The target is a bacterial CdiA-CT RNase A domain-containing protein from Enterobacterales.

Target sequence: MKIWGHAIRGHVGKINAQLLARFEADPKIRASSTFTDMKTADWAIGNGVAANQDKISAFMAGSDTRIILNYESSTNIGRVIYKGQTKSIDSNKVVIVIDKDPLMPNGYRIQTAYPR

Starting binder: ERPYVNLPLSGLPPETARLLRRRLRDGSLDVDAVVAAISAVLDAYGVDIDPMDIEASLGVRDDGISRGEGFEVPASAAREIARRLARAVRRAQ

Structure prediction before any mutation:
Amino acid sequence: MKIWGHAIRGHVGKINAQLLARFEADPKIRASSTFTDMKTADWAIGNGVAANQDKISAFMAGSDTRIILNYESSTNIGRVIYKGQTKSIDSNKVVIVIDKDPLMPNGYRIQTAYPR
Amino acid sequence: ERPYVNLPLSGLPPETARLLRRRLRDGSLDVDAVVAAISAVLDAYGVDIDPMDIEASLGVRDDGISRGEGFEVPASAAREIARRLARAVRRAQ
């Protein structure tokens, strides 16, 4: 299930210089993060969705149009730089943003995802 | 040019804002649910702000350093956000 590649591309495979450049481009940003690569992102998002099926089912039955899921991997899946720091911190935590989408076969899509 | 305000919280009554922050800090109100609600409203108004940055702007971390600068959003979006957050606080009681 790799249909989310376009939605997350800004958070995949970035080097530290690119992560730091986001702070200069938008001084309101407090954190800048990246998955290690697309394979890692696909794996982490897939596992995160699988681990959160109960929350997704409740979400689909309710009236909210957006839900945020959390998944903690057993291994690091990316890196985060917090504003004011120059070195990245490894992260095993994944945030997944899901929207209802009646055009999708399962009724929802990955809006975005990123390490936290 | 639209009038903009700098927040996610500035449209709330002070009592409601204090209660919101307390419930986020003690976990009785889900931070992710609040971020999702704000994000959905902003998206409906065409304001593209990453949920990571919305979460940071709520300032719920212990040290207060995590209080983000607010966002420039249309005043109508800020009012809708405030309405939804006030409702969320009432439901968490």

All structures and binding effects here are predictions from computer-modelled interfaces, not measurements.

Problem: The first round mutates the starting binder's helix 3, with P to D at position 51 and E to Y at position 55. P51 rests against the target's I68, and E55 forms a salt bridge with its R116. How does the pair fare?

Solution: It is predicted to be damaging, so the starting design remains the running best. No reliable binding pose emerges. Placing a charge beside a hydrophobic side chain and giving up a salt bridge are both plausible costs.

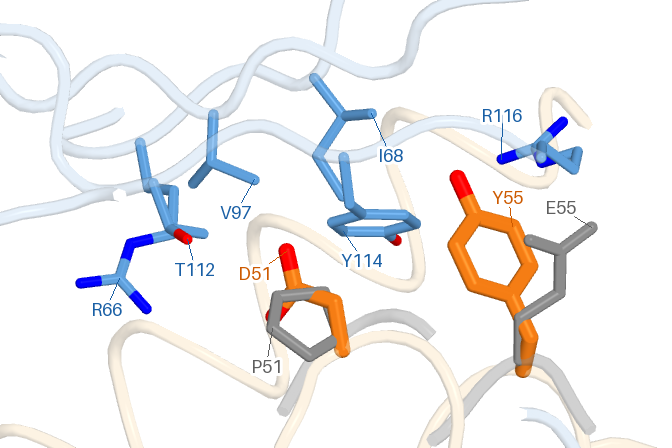
P to D at position 51 and E to Y at position 55 near target I68 and R116, with old side chains gray, new ones orange and target residues blue. The close-ups each come from a single predicted structure, whose polar contacts are dashed; the text goes by what most predictions agree on, which may be fewer bonds.

Problem: Binder D50 hydrogen-bonds to target H11, while binder D53 lies against target I29. What happens with D to Q at position 50 and D to F at position 53?

Solution: The variant is expected to be a weaker binder and is set aside. Its placement is uncertain, but this patch may prefer short acidic side chains to larger neutral ones.

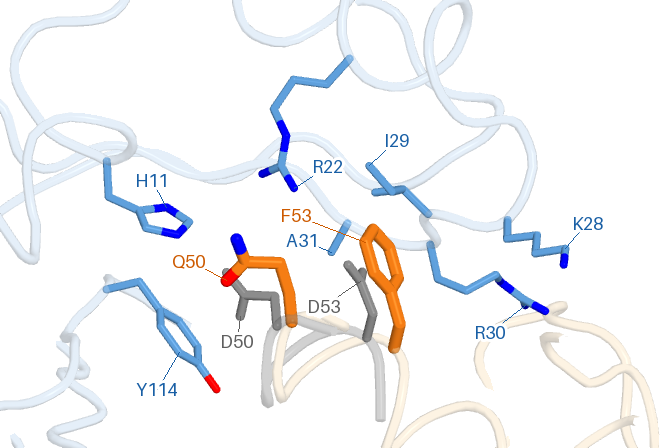
D to Q at position 50 and D to F at position 53, with target H11, R22 and I29.

Problem: In the binder's helix 2, A36 nestles against target R66, I67 and I68, and S39 hydrogen-bonds to that same R66. What do A to E at position 36 and S to P at position 39 do?

Solution: Together they are predicted to be deleterious, and no convincing complex forms. Glutamate may crowd the space alanine fills, while proline removes a hydroxyl and tends to disrupt helices.

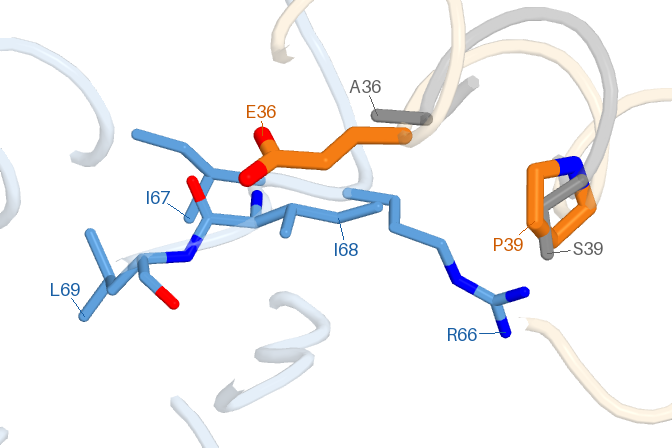
A to E at position 36 and S to P at position 39, beside target R66, I67 and I68.

Problem: This round pairs A to Q at position 36 with G to W at position 68. Binder A36 touches the target strand from R66 to I68, whereas the binder's loop residue G68 has no steady partner. What is the effect?

Solution: Weaker binding is predicted, leaving the starting design in place. There is no dependable pose to inspect, but both longer side chains tried at position 36 could be short of room. Tryptophan might also distort the loop.

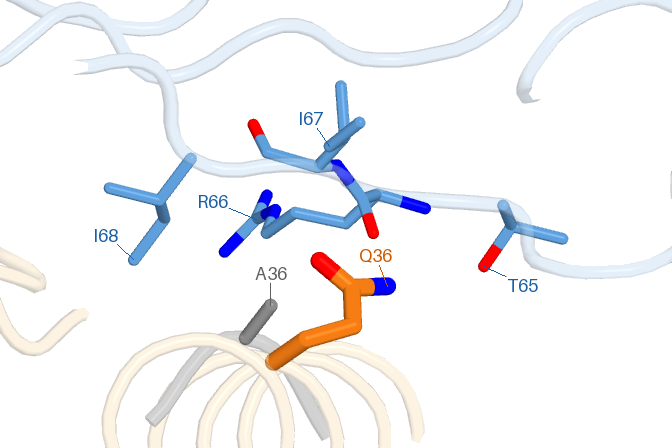
A to Q at position 36, with target residues T65 through I68.

Problem: Binder M52 leans on target A31 and Y114, with a backbone hydrogen bond to the latter, and binder A56 touches target R30. What comes of M to Q at position 52 and A to S at position 56?

Solution: The pair is predicted to be highly advantageous, and this design becomes the running best. Q52 stays against target Y114 and hydrogen-bonds to target S33. S56 keeps the contact with target R30 and adds a hydrogen bond to its backbone.

Elsewhere, binder D53 gains a salt bridge to target R22, binder E55 a hydrogen bond to target Y114, and binder F71 a contact with target K28. The likely lesson is that polar side chains of similar size can satisfy the target's polar groups without spoiling the fit, though neither mutation can be credited alone.

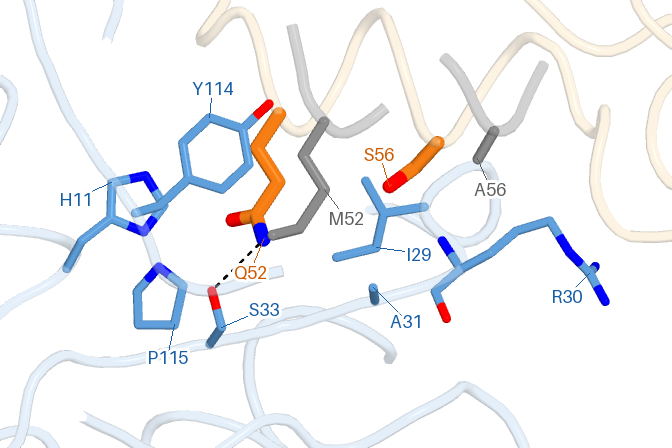
M to Q at position 52 and A to S at position 56, among target R30, A31, S33 and Y114.

Problem: Next come A to N at position 40, D to E at position 43, D to N at position 53 and S to P at position 56. A40 grazes target T65 and R66, D43 and D53 form salt bridges with target R66 and R22 respectively, and S56 bonds to the backbone of target R30. How does the design respond?

Solution: It is expected to be a much weaker binder, with no trustworthy pose, and is dropped. Asparagine at position 53 lacks the charge for a salt bridge, and proline gives up serine's hydrogen bond and may bend helix 3.

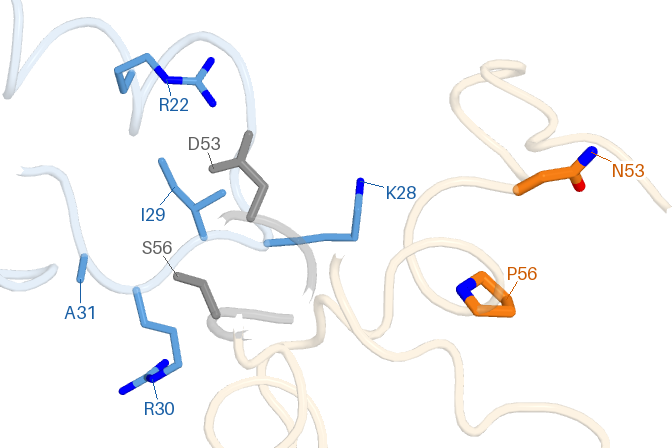
D to N at position 53 and S to P at position 56, near target R22, I29 and R30.

Problem: Binder D32 touches target I68, hydrogen-bonds to N70 and pairs with R116. Binder D50 bonds to target H11, binder D62 pairs with target R30, and binder S57 has no steady contact. What about D to K at position 32, D to L at position 50, S to T at position 57 and D to N at position 62?

Solution: This set is predicted to be severely damaging, and the running best stands. The variant cannot be placed reliably. Losing three acids probably matters, especially when one becomes a positive charge facing target R116.

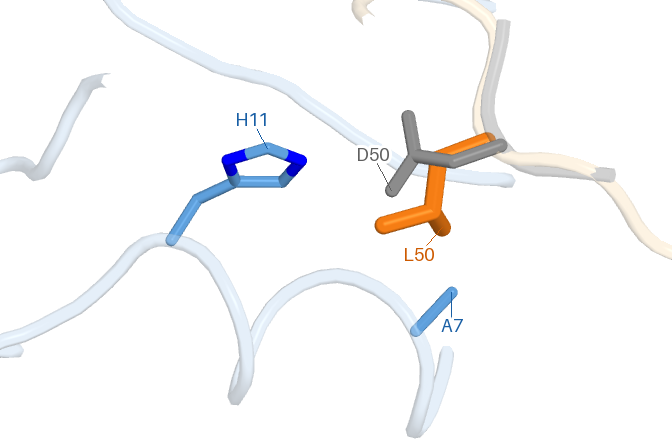
D to L at position 50, with target A7 and H11.

Problem: What follows from E to L at position 55 and S to R at position 56? E55 links to target Y114 and R116 through a hydrogen bond and a salt bridge, and S56 sits against target R30, bonded to its backbone.

Solution: Binding is predicted to be far weaker, so neither is kept. No clear pose appears, but leucine cannot make glutamate's polar interactions, and a bulky arginine may both crowd and repel target R30.

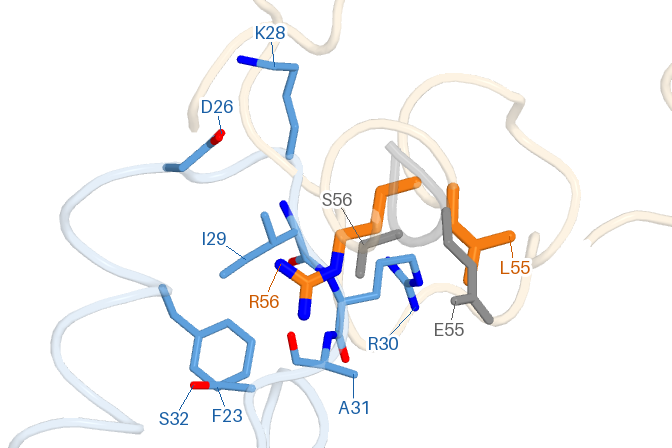
E to L at position 55 and S to R at position 56, with target K28 through S32.

Problem: This round makes D to E at position 32, D to N at position 50, P to A at position 51 and F to D at position 71. D32 engages target I68, N70 and R116, D50 bonds to target H11, P51 now rests on target V97 and T112, and F71 meets target K28. Where does that leave the design?

Solution: The combination is predicted to be strongly deleterious and is discarded. Without a credible pose, the cause is open. Even mild swaps alter reach or charge, and removing the proline and phenylalanine rings may cost packing.

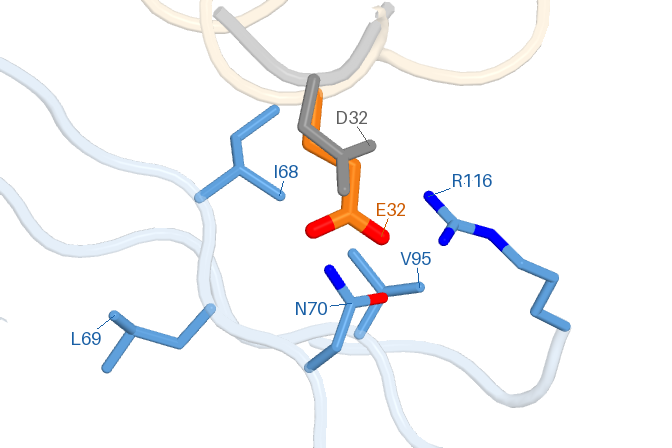
D to E at position 32, near target I68, N70 and R116.

Problem: The binder's loop residue E69 touches target K28, while R79 in the binder's helix 4 has no lasting target contact. How do E to L at position 69 and R to P at position 79 play out?

Solution: They are predicted to be beneficial, and both join the running best. Neither new residue steadily touches the target. Binder A36 loses its contact with target I67, and binder F71 eases away from target K28, so the contacts do not explain the gain.

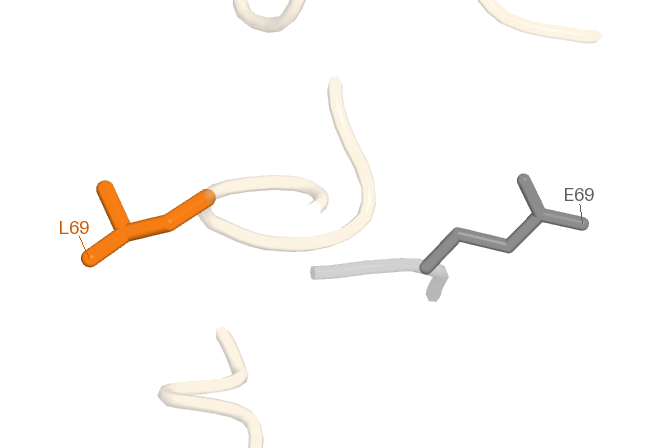
E to L at position 69, with no target residue near enough to draw.

Problem: Binder D32 works with target I68, N70 and R116, binder A36 sits against target R66 and I68, and binder S57 and F71 only graze target K28. How do D to Y at position 32, A to L at position 36, S to P at position 57 and F to V at position 71 turn out?

Solution: Together they are predicted to be heavily damaging, and the running best stays as it is. No reliable pose is found. Tyrosine gives up the charge that pairs with target R116, leucine may be too large for alanine's spot, and proline could kink helix 3.

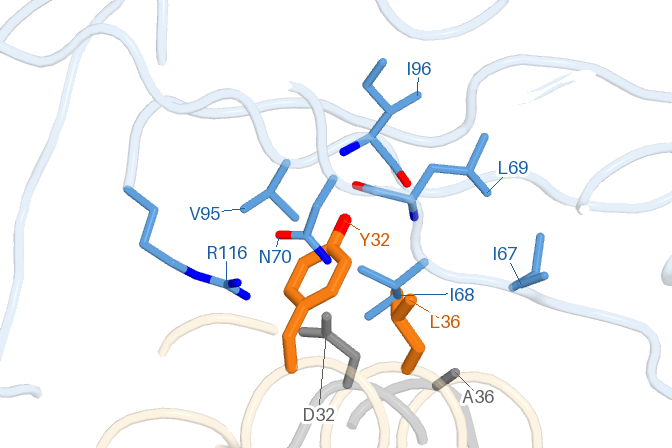
D to Y at position 32 and A to L at position 36, near target I67, I68, N70 and R116.

Problem: None of the binder's E1, R23, V31 and E72 makes steady contact with the target. What happens after E to Q at position 1, R to Y at position 23, V to P at position 31 and E to A at position 72?

Solution: The result is expected to be a stronger binder, and all four carry forward. The new residues also lack steady contacts, but binder R87 gains a salt bridge to target D64. A subtle shift in shape or overall charge could be responsible, though no single mutation is isolated.

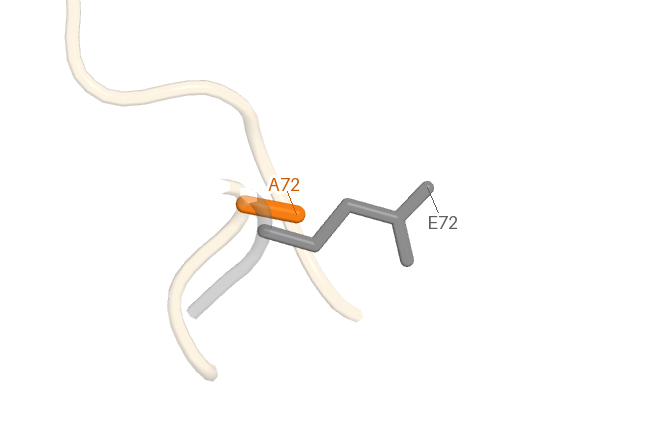
E to A at position 72, with no target residue within drawing range.

Problem: Consider D to A at position 32, Q to M at position 52, S to D at position 56 and S to E at position 57. D32 holds target I68, N70 and R116, Q52 meets target H11, S33 and Y114, S56 fits against target R30 and A31, and S57 brushes target K28. What is the verdict?

Solution: The mutations are predicted to be very damaging, and none is retained. The pose is uncertain. Alanine and methionine drop the polar groups that bond to target N70 and S33, and aspartate cannot donate a hydrogen bond as serine can, so several losses may add up.

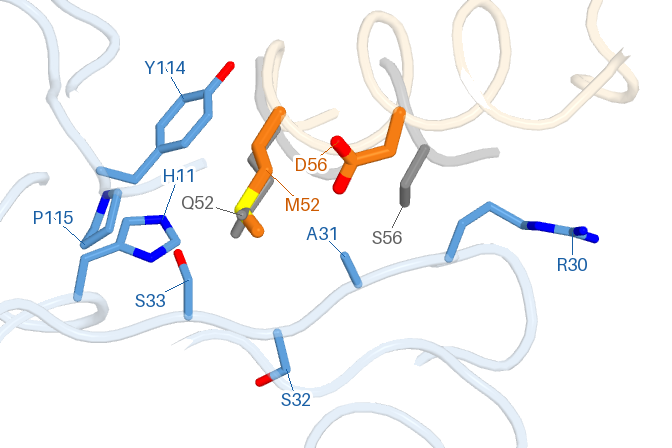
Q to M at position 52 and S to D at position 56, among target H11, R30, A31, S33 and Y114.

Problem: Binder S39 and Q52 hydrogen-bond to target R66 and S33 respectively. In the binder's loop, L69 has no steady partner, and G70 makes a backbone hydrogen bond to target K28. What do S to R at position 39, Q to E at position 52, L to Y at position 69 and G to P at position 70 bring?

Solution: A much weaker binder is expected, with no settled pose, and the running best is unchanged. Arginine may repel target R66, glutamate lacks glutamine's hydrogen-bond donor, and proline could reshape the loop.

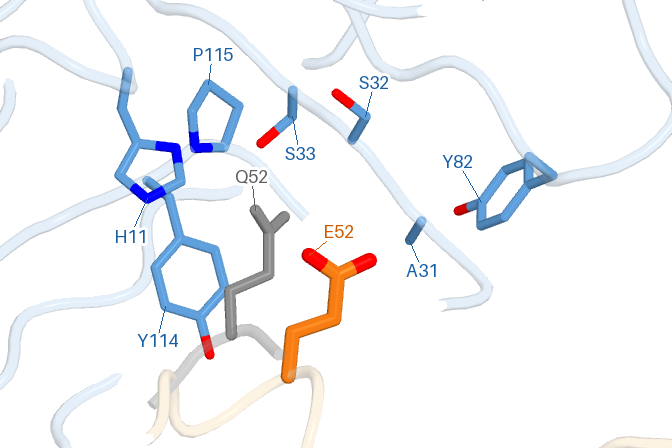
Q to E at position 52, among target H11, S33 and Y114.

Problem: Binder D32 still contacts target I68, N70 and R116, and binder S57 only skims target K28. How does D to E at position 32 fare alongside S to R at position 57?

Solution: The pair is predicted to be highly deleterious and is left behind. No dependable complex emerges. Glutamate's extra carbon may misplace the acid, or arginine may be repelled by target K28, and this round cannot separate the two.

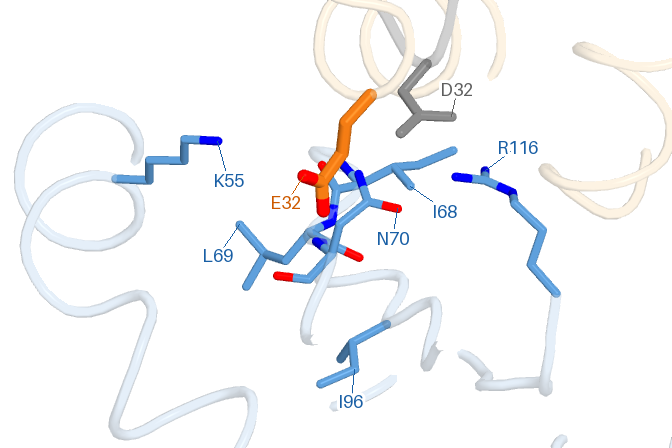
D to E at position 32, shown with target I68, N70 and R116.

Problem: Binder A40 lies against target R66, while the binder's G11, E15 and L58 have no consistent target contacts. What results from G to D at position 11, E to A at position 15, A to V at position 40 and L to V at position 58?

Solution: Predicted binding falls sharply, so the running best holds. With no reliable pose, the contacts explain little. Valine may crowd target R66, and its branched side chain is less suited to a helix than either residue it replaces.

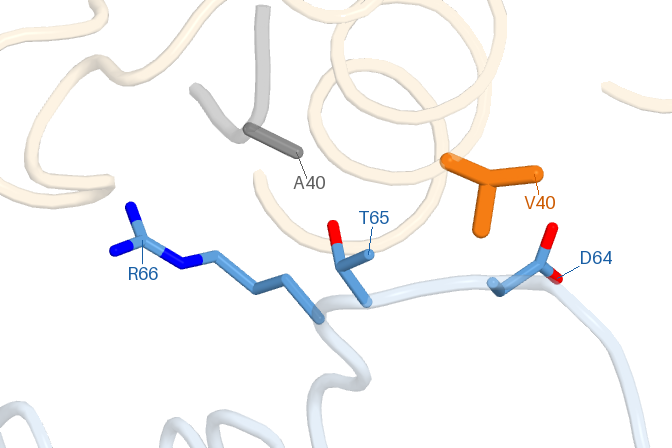
A to V at position 40, beside target D64, T65 and R66.

The overall best design comes from round 12 and is expected to be a far stronger binder than the start. It carries Q52 and S56 from round 5, L69 and P79 from round 10, and Q1, Y23, P31 and A72 from round 12.

Final binder: QRPYVNLPLSGLPPETARLLRRYLRDGSLDPDAVVAAISAVLDAYGVDIDPQDIESSLGVRDDGISRGLGFAVPASAAPEIARRLARAVRRAQ

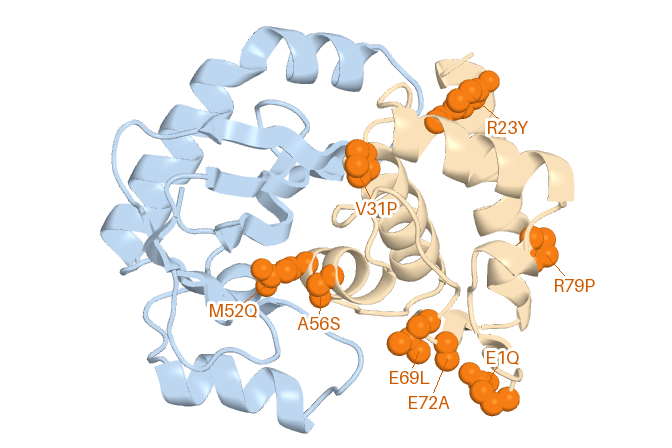
The final complex, with the target pale blue, the binder pale orange and side chains that differ from the start as orange spheres.

The predictions favor a binder that meets this target's arginines with acids and fits closely through helices 2 and 3. On helix 2, that means aspartate at position 32 for target N70 and R116, valine at 35 against target I68, and small alanines at 36 and 40. Serine at 39 and aspartate at 43 engage target R66.

In and just before helix 3, the favored residues are aspartate at 50 for target H11, proline at 51 against target V97 and T112, and acids at 53 and 55 for target R22 and R116. The largest predicted gain comes with glutamine at 52 and serine at 56, neutral hydrogen-bond partners for target S33 and the R30 backbone. Beyond these helices, binder G70 bonds to target K28, and binder R87 and R91 pair with target D64.

The predictions disfavor extra bulk at positions 36, 40 and 56, proline at 39 or 56, loss of the interface acids, and new positive charges near the target's arginines and lysines. Every variant that replaces binder D32 fares worse, even with glutamate. Because the mutations always come in groups, these are patterns across designs rather than effects established for single residues.